# A minibinder against a CENP-V/GFA domain-containing protein

The binder covered a surface of strands and loops on its target, a CENP-V/GFA domain-containing protein from Neisseriales. On one side, serines, an arginine and a tyrosine formed a polar patch beside a nonpolar proline–leucine loop. On the other lay a tryptophan, a short helical turn and the C-terminal tail.

Target sequence: MEQVLHGHCLCGAVQYQCQGHPLGVSYCYCKTCQLAAGAPVYLGALFARHAVSWQGRTTAYRSSPLGLRHFCPVCGSTLFYECTDGSQRLEITVATLEQPERLPPDCHEWTDSAIPWFHLDDALPRYPQGGPD

Starting 83-residue minibinder: GHGNHSVDYTAKQLRIMIEIVRELLASENAGPFEAALEAILDALQRVLGDPSDENYDGLDQASRDNQEIMGHIQHLNRRRMRQ

Co-folded model of the target and the binder:
């Protein structure tokens, strides 16, 4: 069986587990991600929905027709982005993993929206808008 | 190519994206996003009818204004193009 990764919100009220390997791990610079994370970039790891389970109560905010953003109502940690487009995919916030170093990024998305003074130094692929699947 | 726009689309891609936007407009979650979806639809239809730099600039602006929604449309477009 593949690995299991554990994560939680800041206060610990929400605990989650990810089974196996992500479908992709990407930096996102879009303004919605920046506002939701309160940061100049968001790092998400995309999993099959069934590979992720959690205990504790999240609050979900529908930020688009096909997206639900889950956060801890106690401490505010952004935890999941749930795709409601039938693809059965869910993105976890890599920074909320107990071992975030286990999921290094694959690419950068929405670089057209990056704050001009924020720059990461790597050779990863960069997409001006959404990247390939 | 085009001046400041980020992505070029074929006519087939534009038609599929227009279909996707129309489906989203008909969906149960459309209400709060109707104006954004209409703006994207209008921009896509303009580029399909005339792929000028001016119309692509309009599509780029609609994309910047509605990034999460545009991301959904692009993702679904890629899936349908593979089929």
């Amino acid at each position: 069986m593949e690995q299991v990764l554990h994560g939680h919100c800041l206060c610990g009220a929400v605990q989650y587990q990810c089974q196996g390997h992500p479908l992709g791990v990407s930096y996102c610079y879009c303004k919605t991600c920046q506002l939701a994370a309160g940061a100049p970039v968001y790092l998400g790891a995309l999993f099959a929905r069934h590979a992720v389970s959690w205990q504790g109560r999240t609050t979900a905010y529908r930020s688009s027709p096909l997206g639900l953003r889950h956060f801890c109502p106690v401490c505010g940690s952004t935890l999941f982005y749930e795709c409601t487009d039938g693809s059965q995919r869910l993105e976890i916030t890599v920074a909320t993993l107990e071992q975030p170093e286990r999921l290094p990024p694959d690419c950068h998305e929405w670089t057209d929206s990056a704050i001009p003074w924020f720059h990461l130094d790597d050779a990863l692929p960069r997409y001006p808008q959404g990247g390939p699947d | 190519g085009h001046g400041n726009h980020s992505v070029d689309y074929t006519a087939k891609q534009l038609r599929i994206m227009i279909e996707i936007v129309r489906e989203l407009l008909a969906s149960e979650n459309a209400g709060p996003f109707e104006a954004a979806l209409e703006a994207i639809l209008d921009a896509l239809q303009r580029v399909l009818g005339d792929p000028s730099d001016e119309n692509y600039d309009g599509l780029d602006q609609a994309s910047r204004d509605n990034q999460e929604i545009m991301g959904h449309i692009q993702h679904l477009n890629r899936r349908r193009m593979r089929q």

All structures and effects on binding described here were computed from a model of the interface, and none was measured.

## The target's tail and serine patch

The first design carried Val7→Leu, in a binder loop where valine only grazed the target's Gln129. Set against the starting design, it was predicted to bind about the same. Leucine rested on Gln129, while the binder's Ser6 shifted from that residue to the target's Pro128. The extra carbon seems to have rearranged contacts without a net gain.

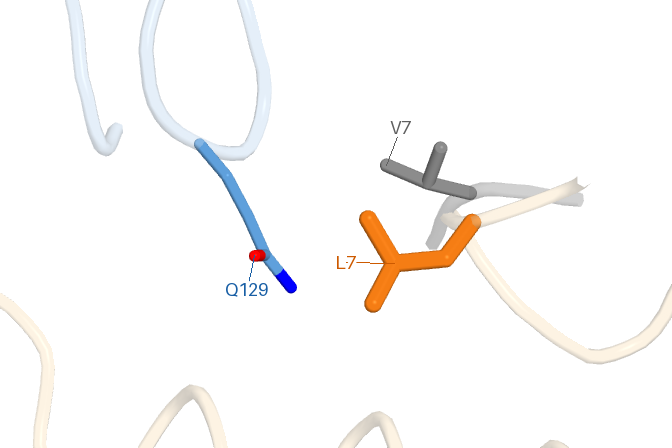
Val7→Leu beside the target's Gln129, with the old side chain in gray, the new one in orange and the target in blue. Throughout, dashed lines are the polar contacts of just the one model drawn; the description keeps to bonds found in a majority of the models.

Asn29→Tyr/Glu68→Thr changed a loop residue lying against the target's Arg62 and Pro65, along with a glutamate in helix 4. That glutamate hydrogen-bonded to the target's Ser63, Ser64 and Tyr81 and formed a salt bridge with its Arg69. Introducing the pair brought a large decline in predicted binding. The binder could not be placed reliably. Threonine is short and uncharged, so it probably could not sustain the glutamate's network, although the tyrosine may also have contributed.

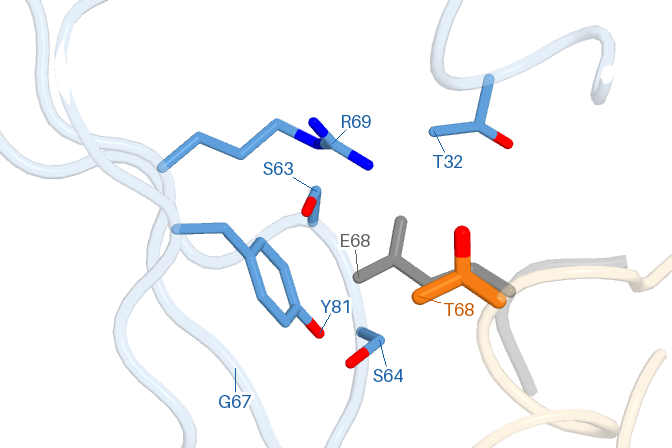
Glu68→Thr among the target's Thr32, Ser63, Ser64, Gly67, Arg69 and Tyr81.

Glu68→Ala/Ile69→Ser replaced the same glutamate and its neighbor, which leaned on the target's Pro65. The computed verdict for binding was severe impairment. No dependable arrangement of the complex emerged. An alanine side chain makes no hydrogen bonds and serine offers little nonpolar surface, so either loss could have mattered.

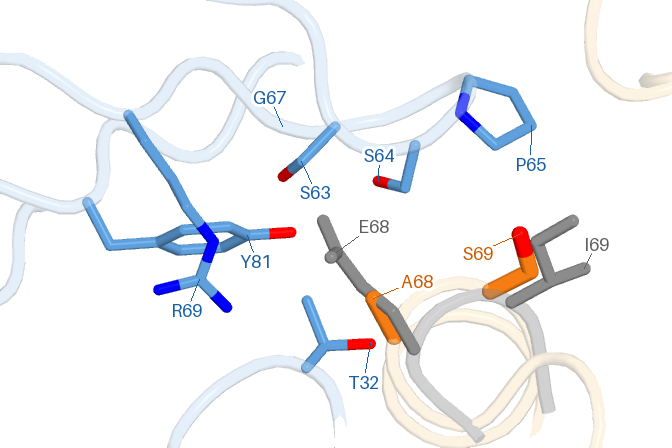
Glu68→Ala/Ile69→Ser with the target's Thr32, Ser63, Ser64, Pro65, Gly67, Arg69 and Tyr81.

Arg79→Glu reversed a charge farther along helix 4, where arginine brushed the target's Asp85, Ser87 and Asp133. Against the target, this design was predicted to perform on par with the best design so far. The glutamate sat near the like charge of Asp133, but water may have screened the repulsion at this edge.

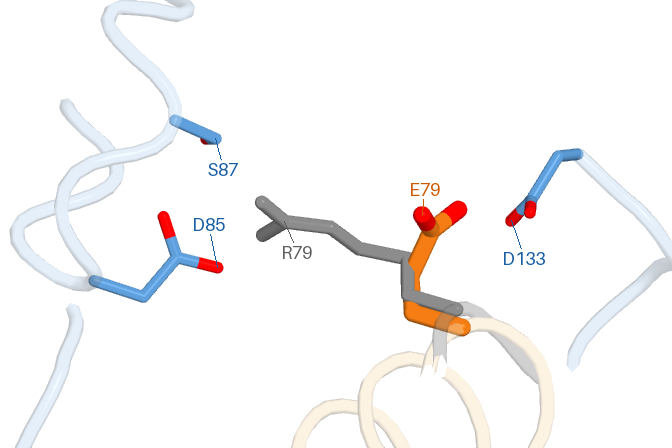
Arg79→Glu near the target's Asp85, Ser87 and Asp133.

## Around the proline–leucine loop

Leu24→Ile/Glu68→Thr paired threonine at the serine patch with a mutation in helix 1, where leucine touched the target's Leu66. Compared with the best design so far, it was predicted to bind more weakly. Ile24 reached the target's Pro65 as well as Leu66. Thr68 still lay against the target's Ser64 and Tyr81, but without the glutamate's hydrogen bonds or salt bridge. That loss was the likeliest cause, though the mutations were not separated.

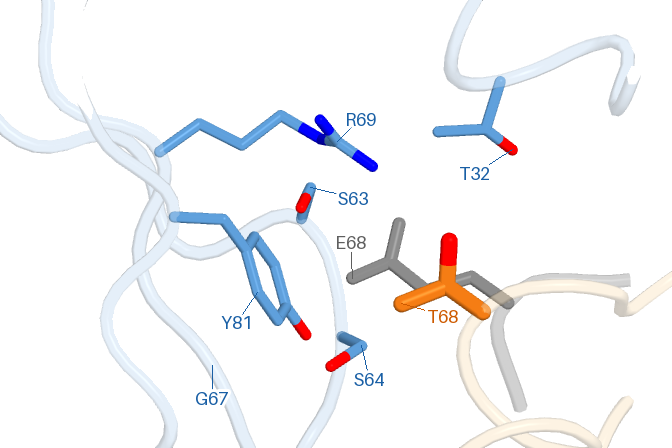
Glu68→Thr facing the target's Thr32, Ser63, Ser64, Gly67, Arg69 and Tyr81.

Ile69→Leu/Leu76→Ile exchanged isomers in helix 4, where Ile69 met the target's Pro65 and Leu76 skimmed its Leu66 and Asp85. The exchange gave a decline in modelled binding. Leu69 still met Pro65, and Ile76 kept only a faint touch on Leu66, so the contacts did not explain the result well.

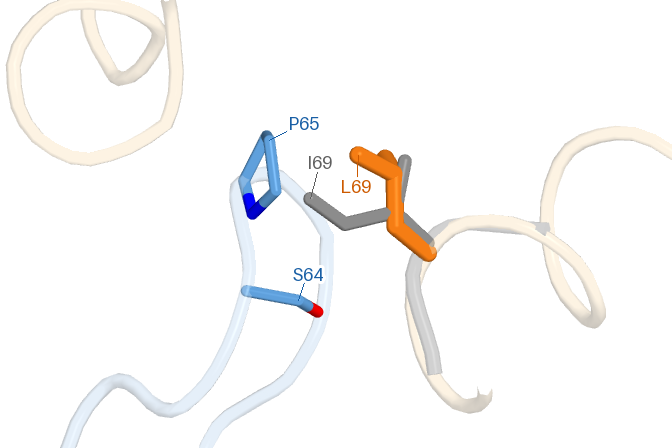
Ile69→Leu beside the target's Ser64 and Pro65.

## Along the binder's helix 4

Arg82→Gln altered a residue near the binder's C-terminus that formed a salt bridge with the target's Asp133. The prediction for binding was essentially no change. Glutamine made no lasting contact with the target, which suggests that this outlying salt bridge was worth little, perhaps because the binder's Arg78 also paired with Asp133.

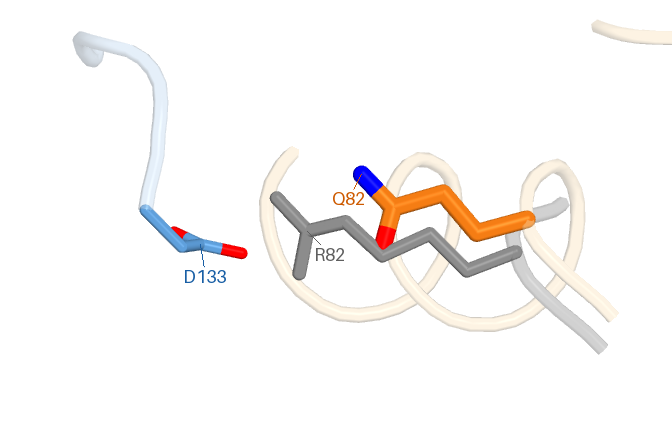
Arg82→Gln and the target's Asp133.

Met70→Trp/Leu76→Met replaced a methionine resting on the target's Trp110 and the leucine just within reach of its Leu66 and Asp85. In the model, this design performed about as well as the best design so far. Trp70 stayed against Trp110 and hydrogen-bonded to the target's Gln129, while Met76 settled onto Leu66. These gains may have been offset as the binder's Ser6 lost its contacts with the target's Asp112 and Gln129.

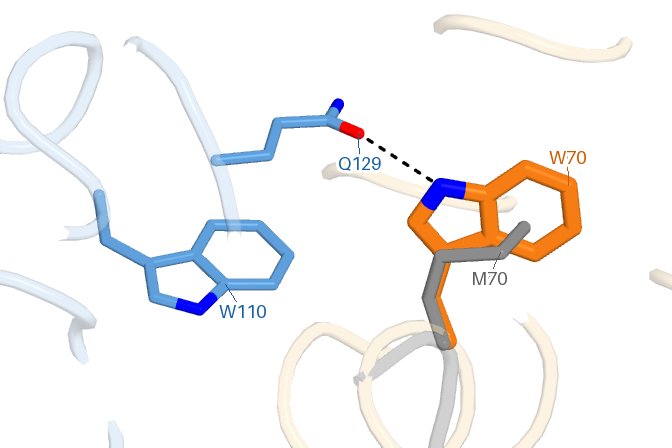
Met70→Trp with the target's Trp110 and Gln129.

Glu68→Met/Arg82→Asn removed the charged partners of the target's Arg69 and Asp133. Relative to the best design so far, binding was predicted to be far weaker. The model found no trustworthy placement for the binder. Since losing Arg82 had been tolerated earlier, suspicion fell on Met68, which has roughly glutamate's reach but no carboxylate for the target's hydroxyl groups.

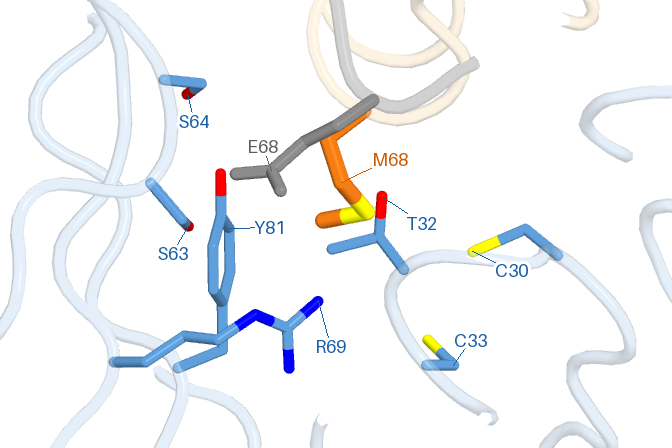
Glu68→Met among the target's Cys30, Thr32, Cys33, Ser63, Ser64, Arg69 and Tyr81.

Phe33→Tyr/Glu68→Arg added a hydroxyl to a loop phenylalanine that lay across the target from Arg62 to Pro65, and reversed the charge facing the target's Arg69. Together they produced a steep drop in predicted binding. The bound position became uncertain. A long, positive side chain beside Arg69 would plausibly be repelled, but the tyrosine's share of the effect remained unknown.

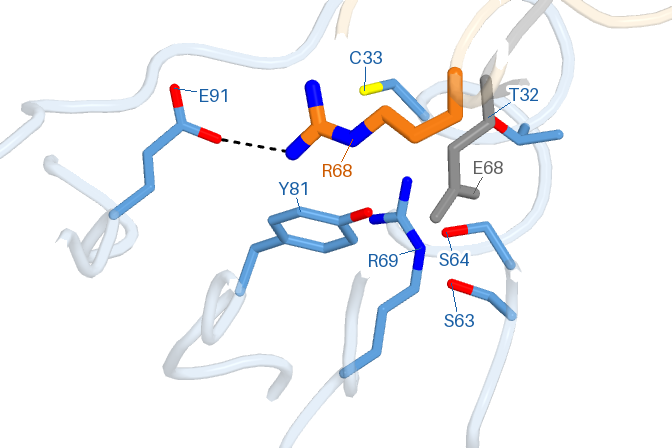
Glu68→Arg with the target's Thr32, Cys33, Ser63, Ser64, Arg69, Tyr81 and Glu91.

His72→Asn lay a helical turn beyond Glu68, where histidine hydrogen-bonded to the target's Ser64 and Tyr81 and pressed against its Leu66 and Tyr81. With this mutation, the computed verdict for binding was improvement. Asparagine kept the hydrogen bonds and the Leu66 contact. The binder's Ile69 now also met the target's Ser64, and its Leu76 closed onto the target's Leu66 and Asp85. A smaller polar side chain may have let the helix seat more snugly. His72→Asn was the first mutation carried forward.

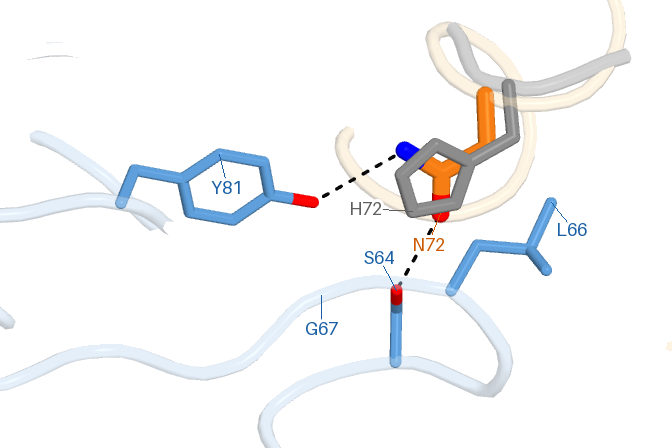
His72→Asn beside the target's Ser64, Leu66, Gly67 and Tyr81.

On that background, Glu68→Phe/His75→Asn replaced the glutamate bonded into the serine patch and a histidine that now only skirted the target's Asp85, Ser87, Arg89 and Asp133. This design was predicted to perform far worse than the best design so far. Its contacts could not be assigned with confidence. As with the other replacements at position 68, the missing carboxylate was a likely cause, here perhaps compounded by a bulky nonpolar ring.

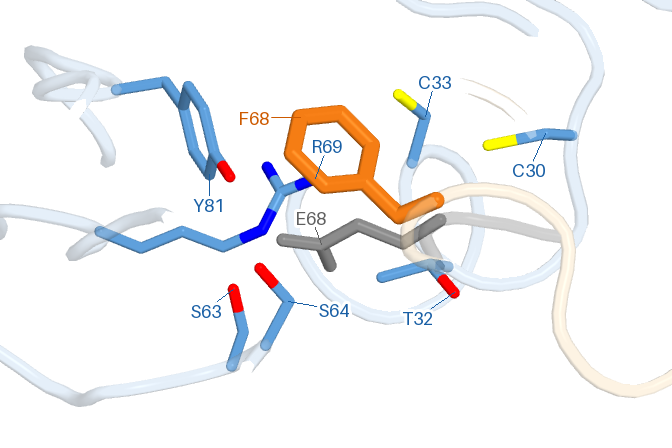
Glu68→Phe among the target's Cys30, Thr32, Cys33, Ser63, Ser64, Arg69 and Tyr81.

## Around the target's Trp110 and Asp112

Asn29→Trp/Gln67→Ile enlarged the loop residue touching the target's Arg62 and replaced a glutamine in helix 4. The glutamine lay against the target's Cys30, Lys31 and Trp110, with hydrogen bonds to its Ser113 and the Lys31 backbone. Next to the best design so far, the variant was expected to bind much more weakly. No reliable complex was obtained. Either new side chain might have crowded the interface, and their effects could not be told apart.

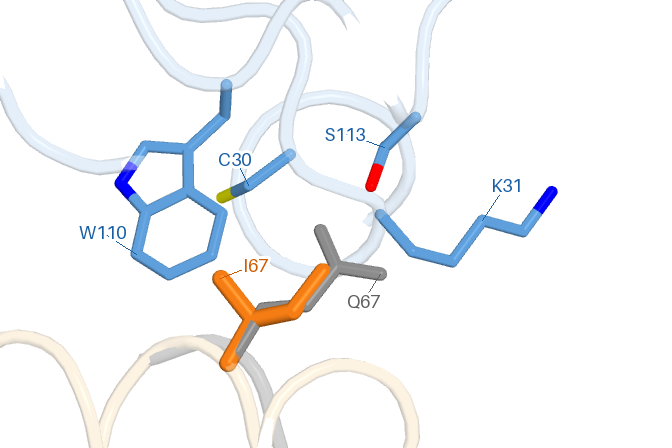
Gln67→Ile with the target's Cys30, Lys31, Trp110 and Ser113.

Ser6→Lys/Leu24→Phe changed a loop serine that hydrogen-bonded to the target's Asp112 and touched its Pro128 and Gln129, plus the leucine on the target's Leu66. Introducing both led to a decline in computed binding. Lys6 formed a salt bridge with Asp112, and Phe24 covered the target's Pro65 and Leu66. However, the binder's Val7 and Met70 came away from the target's Gln129 and Trp110, and its Asn72 lost the hydrogen bond to the target's Tyr81. The larger residues may have gained local contacts by nudging the rest of the binder out of place.

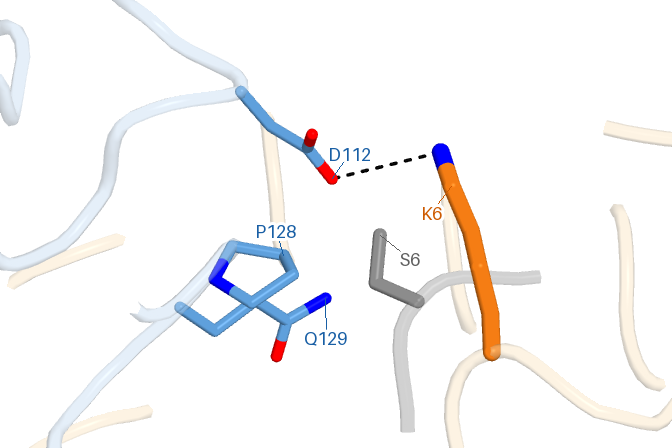
Ser6→Lys near the target's Asp112, Pro128 and Gln129.

Gln67→Gly/Gly71→Ser removed the side chain bonded to the target's Lys31 and Ser113 and added a small one a turn later, where glycine scarcely reached the target's Trp110. The modelled verdict was improved binding. Gly67 made only faint contacts, while Ser71 hydrogen-bonded to Trp110. The binder's Glu68 gained backbone-mediated hydrogen bonds with the target's Thr32 and Ser64, and its Arg64 came to rest on the target's Asp112. Less bulk may have allowed a closer approach that the serine then secured, but neither mutation was tried alone. Both were carried forward alongside His72→Asn.

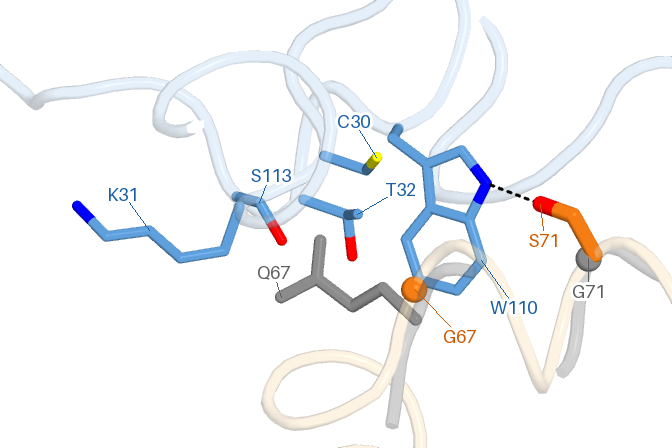
Gln67→Gly/Gly71→Ser with the target's Cys30, Lys31, Thr32, Trp110 and Ser113.

Arg64→Leu changed the arginine in the binder's helix 3 that now lay on the target's Asp112. Against the target, its predicted performance was far worse than that of the best design so far. The model could not settle on a binding position. Although the arginine had shown no salt bridge, its positive charge probably suited the acidic neighbor better than leucine did. That contact alone hardly explained the size of the drop.

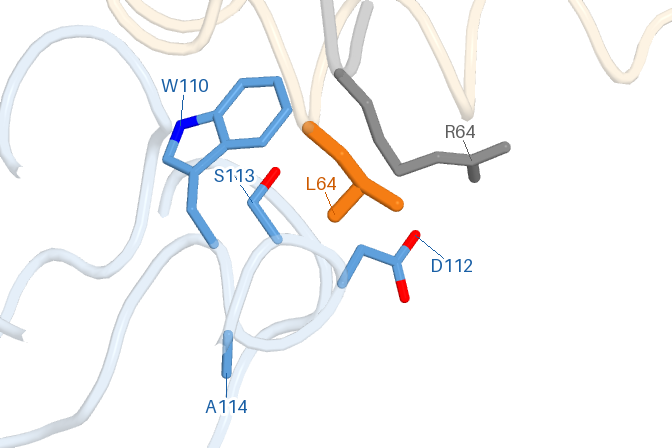
Arg64→Leu laid onto the earlier design's pose, with the target's Trp110, Asp112, Ser113 and Ala114.

## The binder's middle helices and loops

Tyr56→Gln altered a helix 3 residue that had no persistent contact with the target. This design and the best design so far were predicted to bind about equally. Glutamine likewise stayed clear of the target, which probably explains the tolerance. Added packing elsewhere, on the target's Leu66 and Pro132, brought no evident benefit.

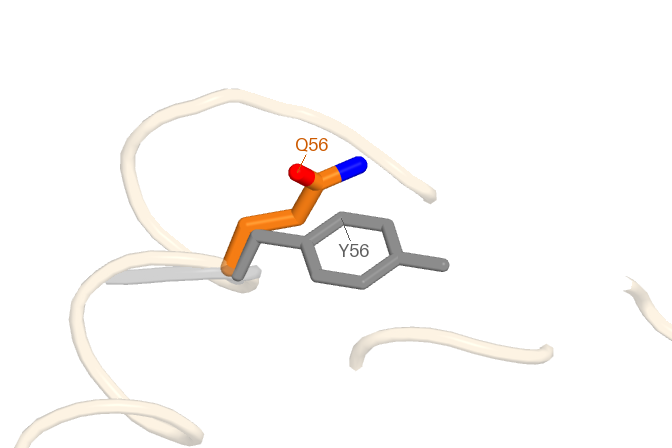
Tyr56→Gln, with no target residue close enough to be drawn.

Glu34→Arg reversed a charge in helix 2, at another position without a steady partner on the target. The reversal yielded no real shift in predicted binding. Arginine found no partner either, so the charge was presumably too remote to matter.

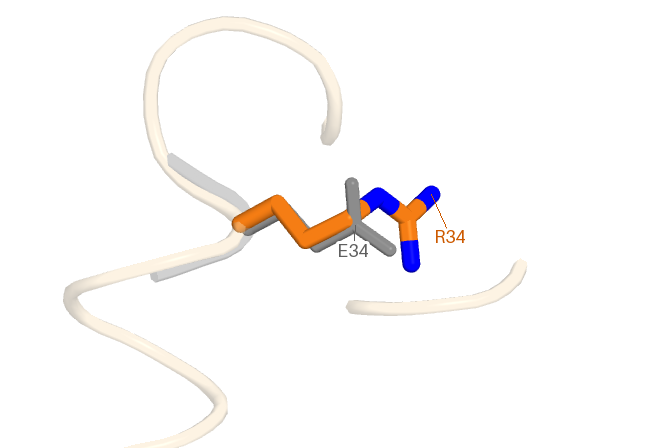
Glu34→Arg, with no target residue near enough to appear.

Val7→Asn/Phe33→Thr put polar residues in place of the loop valine now resting on the target's Gln129 and the ring spanning its Arg62, Ser63, Ser64 and Pro65. With these mutations, the computed verdict was a large impairment of binding. The binder's placement was no longer dependable. Threonine could hardly cover the same surface as phenylalanine, making position 33 the likelier cause, though a contribution from Asn7 was not excluded.

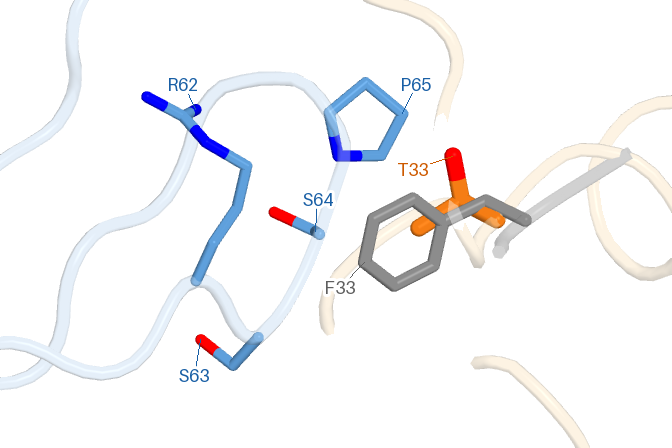
Phe33→Thr laid onto the earlier design's pose, with the target's Arg62, Ser63, Ser64 and Pro65.

## The whole interface

The best design overall carried Gln67→Gly/Gly71→Ser/His72→Asn, all in helix 4. It was predicted to bind far better than the starting design, and its interface was modelled with confidence.

Final sequence: GHGNHSVDYTAKQLRIMIEIVRELLASENAGPFEAALEAILDALQRVLGDPSDENYDGLDQASRDNGEIMSNIQHLNRRRMRQ

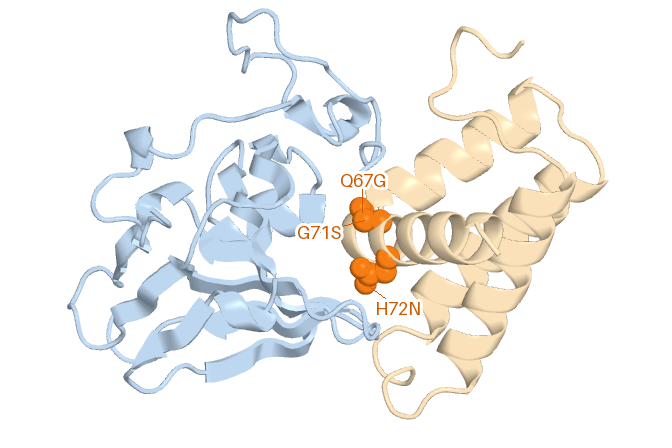
The final complex, with the target in pale blue, the binder in pale orange and the side chains that differ from the start as orange spheres.

The predictions favored a helix that presented glutamate at binder position 68 to the target's Ser63, Ser64, Arg69 and Tyr81. Every design that replaced it fared worse, although each also carried a second mutation. Around it they favored small residues: asparagine at 72 to hydrogen-bond with the target's Ser64 and Tyr81, and glycine at 67 together with serine at 71 beside the target's Trp110.

They also favored keeping the binder's Arg64 against the target's Asp112. On the less direct evidence of paired mutations, the binder's nonpolar Leu24, Phe33 and Ile69 were worth preserving over the target's Pro65–Leu66 loop. Binder positions 34, 56, 79 and 82 tolerated the substitutions tried, as did position 7 with leucine.

The changes to avoid, by these predictions, were removing the carboxylate at 68, putting leucine at 64 and probably shrinking the ring at 33. Larger aromatic residues at 24, 29 or 70 never featured in an improved design, and new contacts in one place brought no predicted gain in the bulkier designs that loosened others.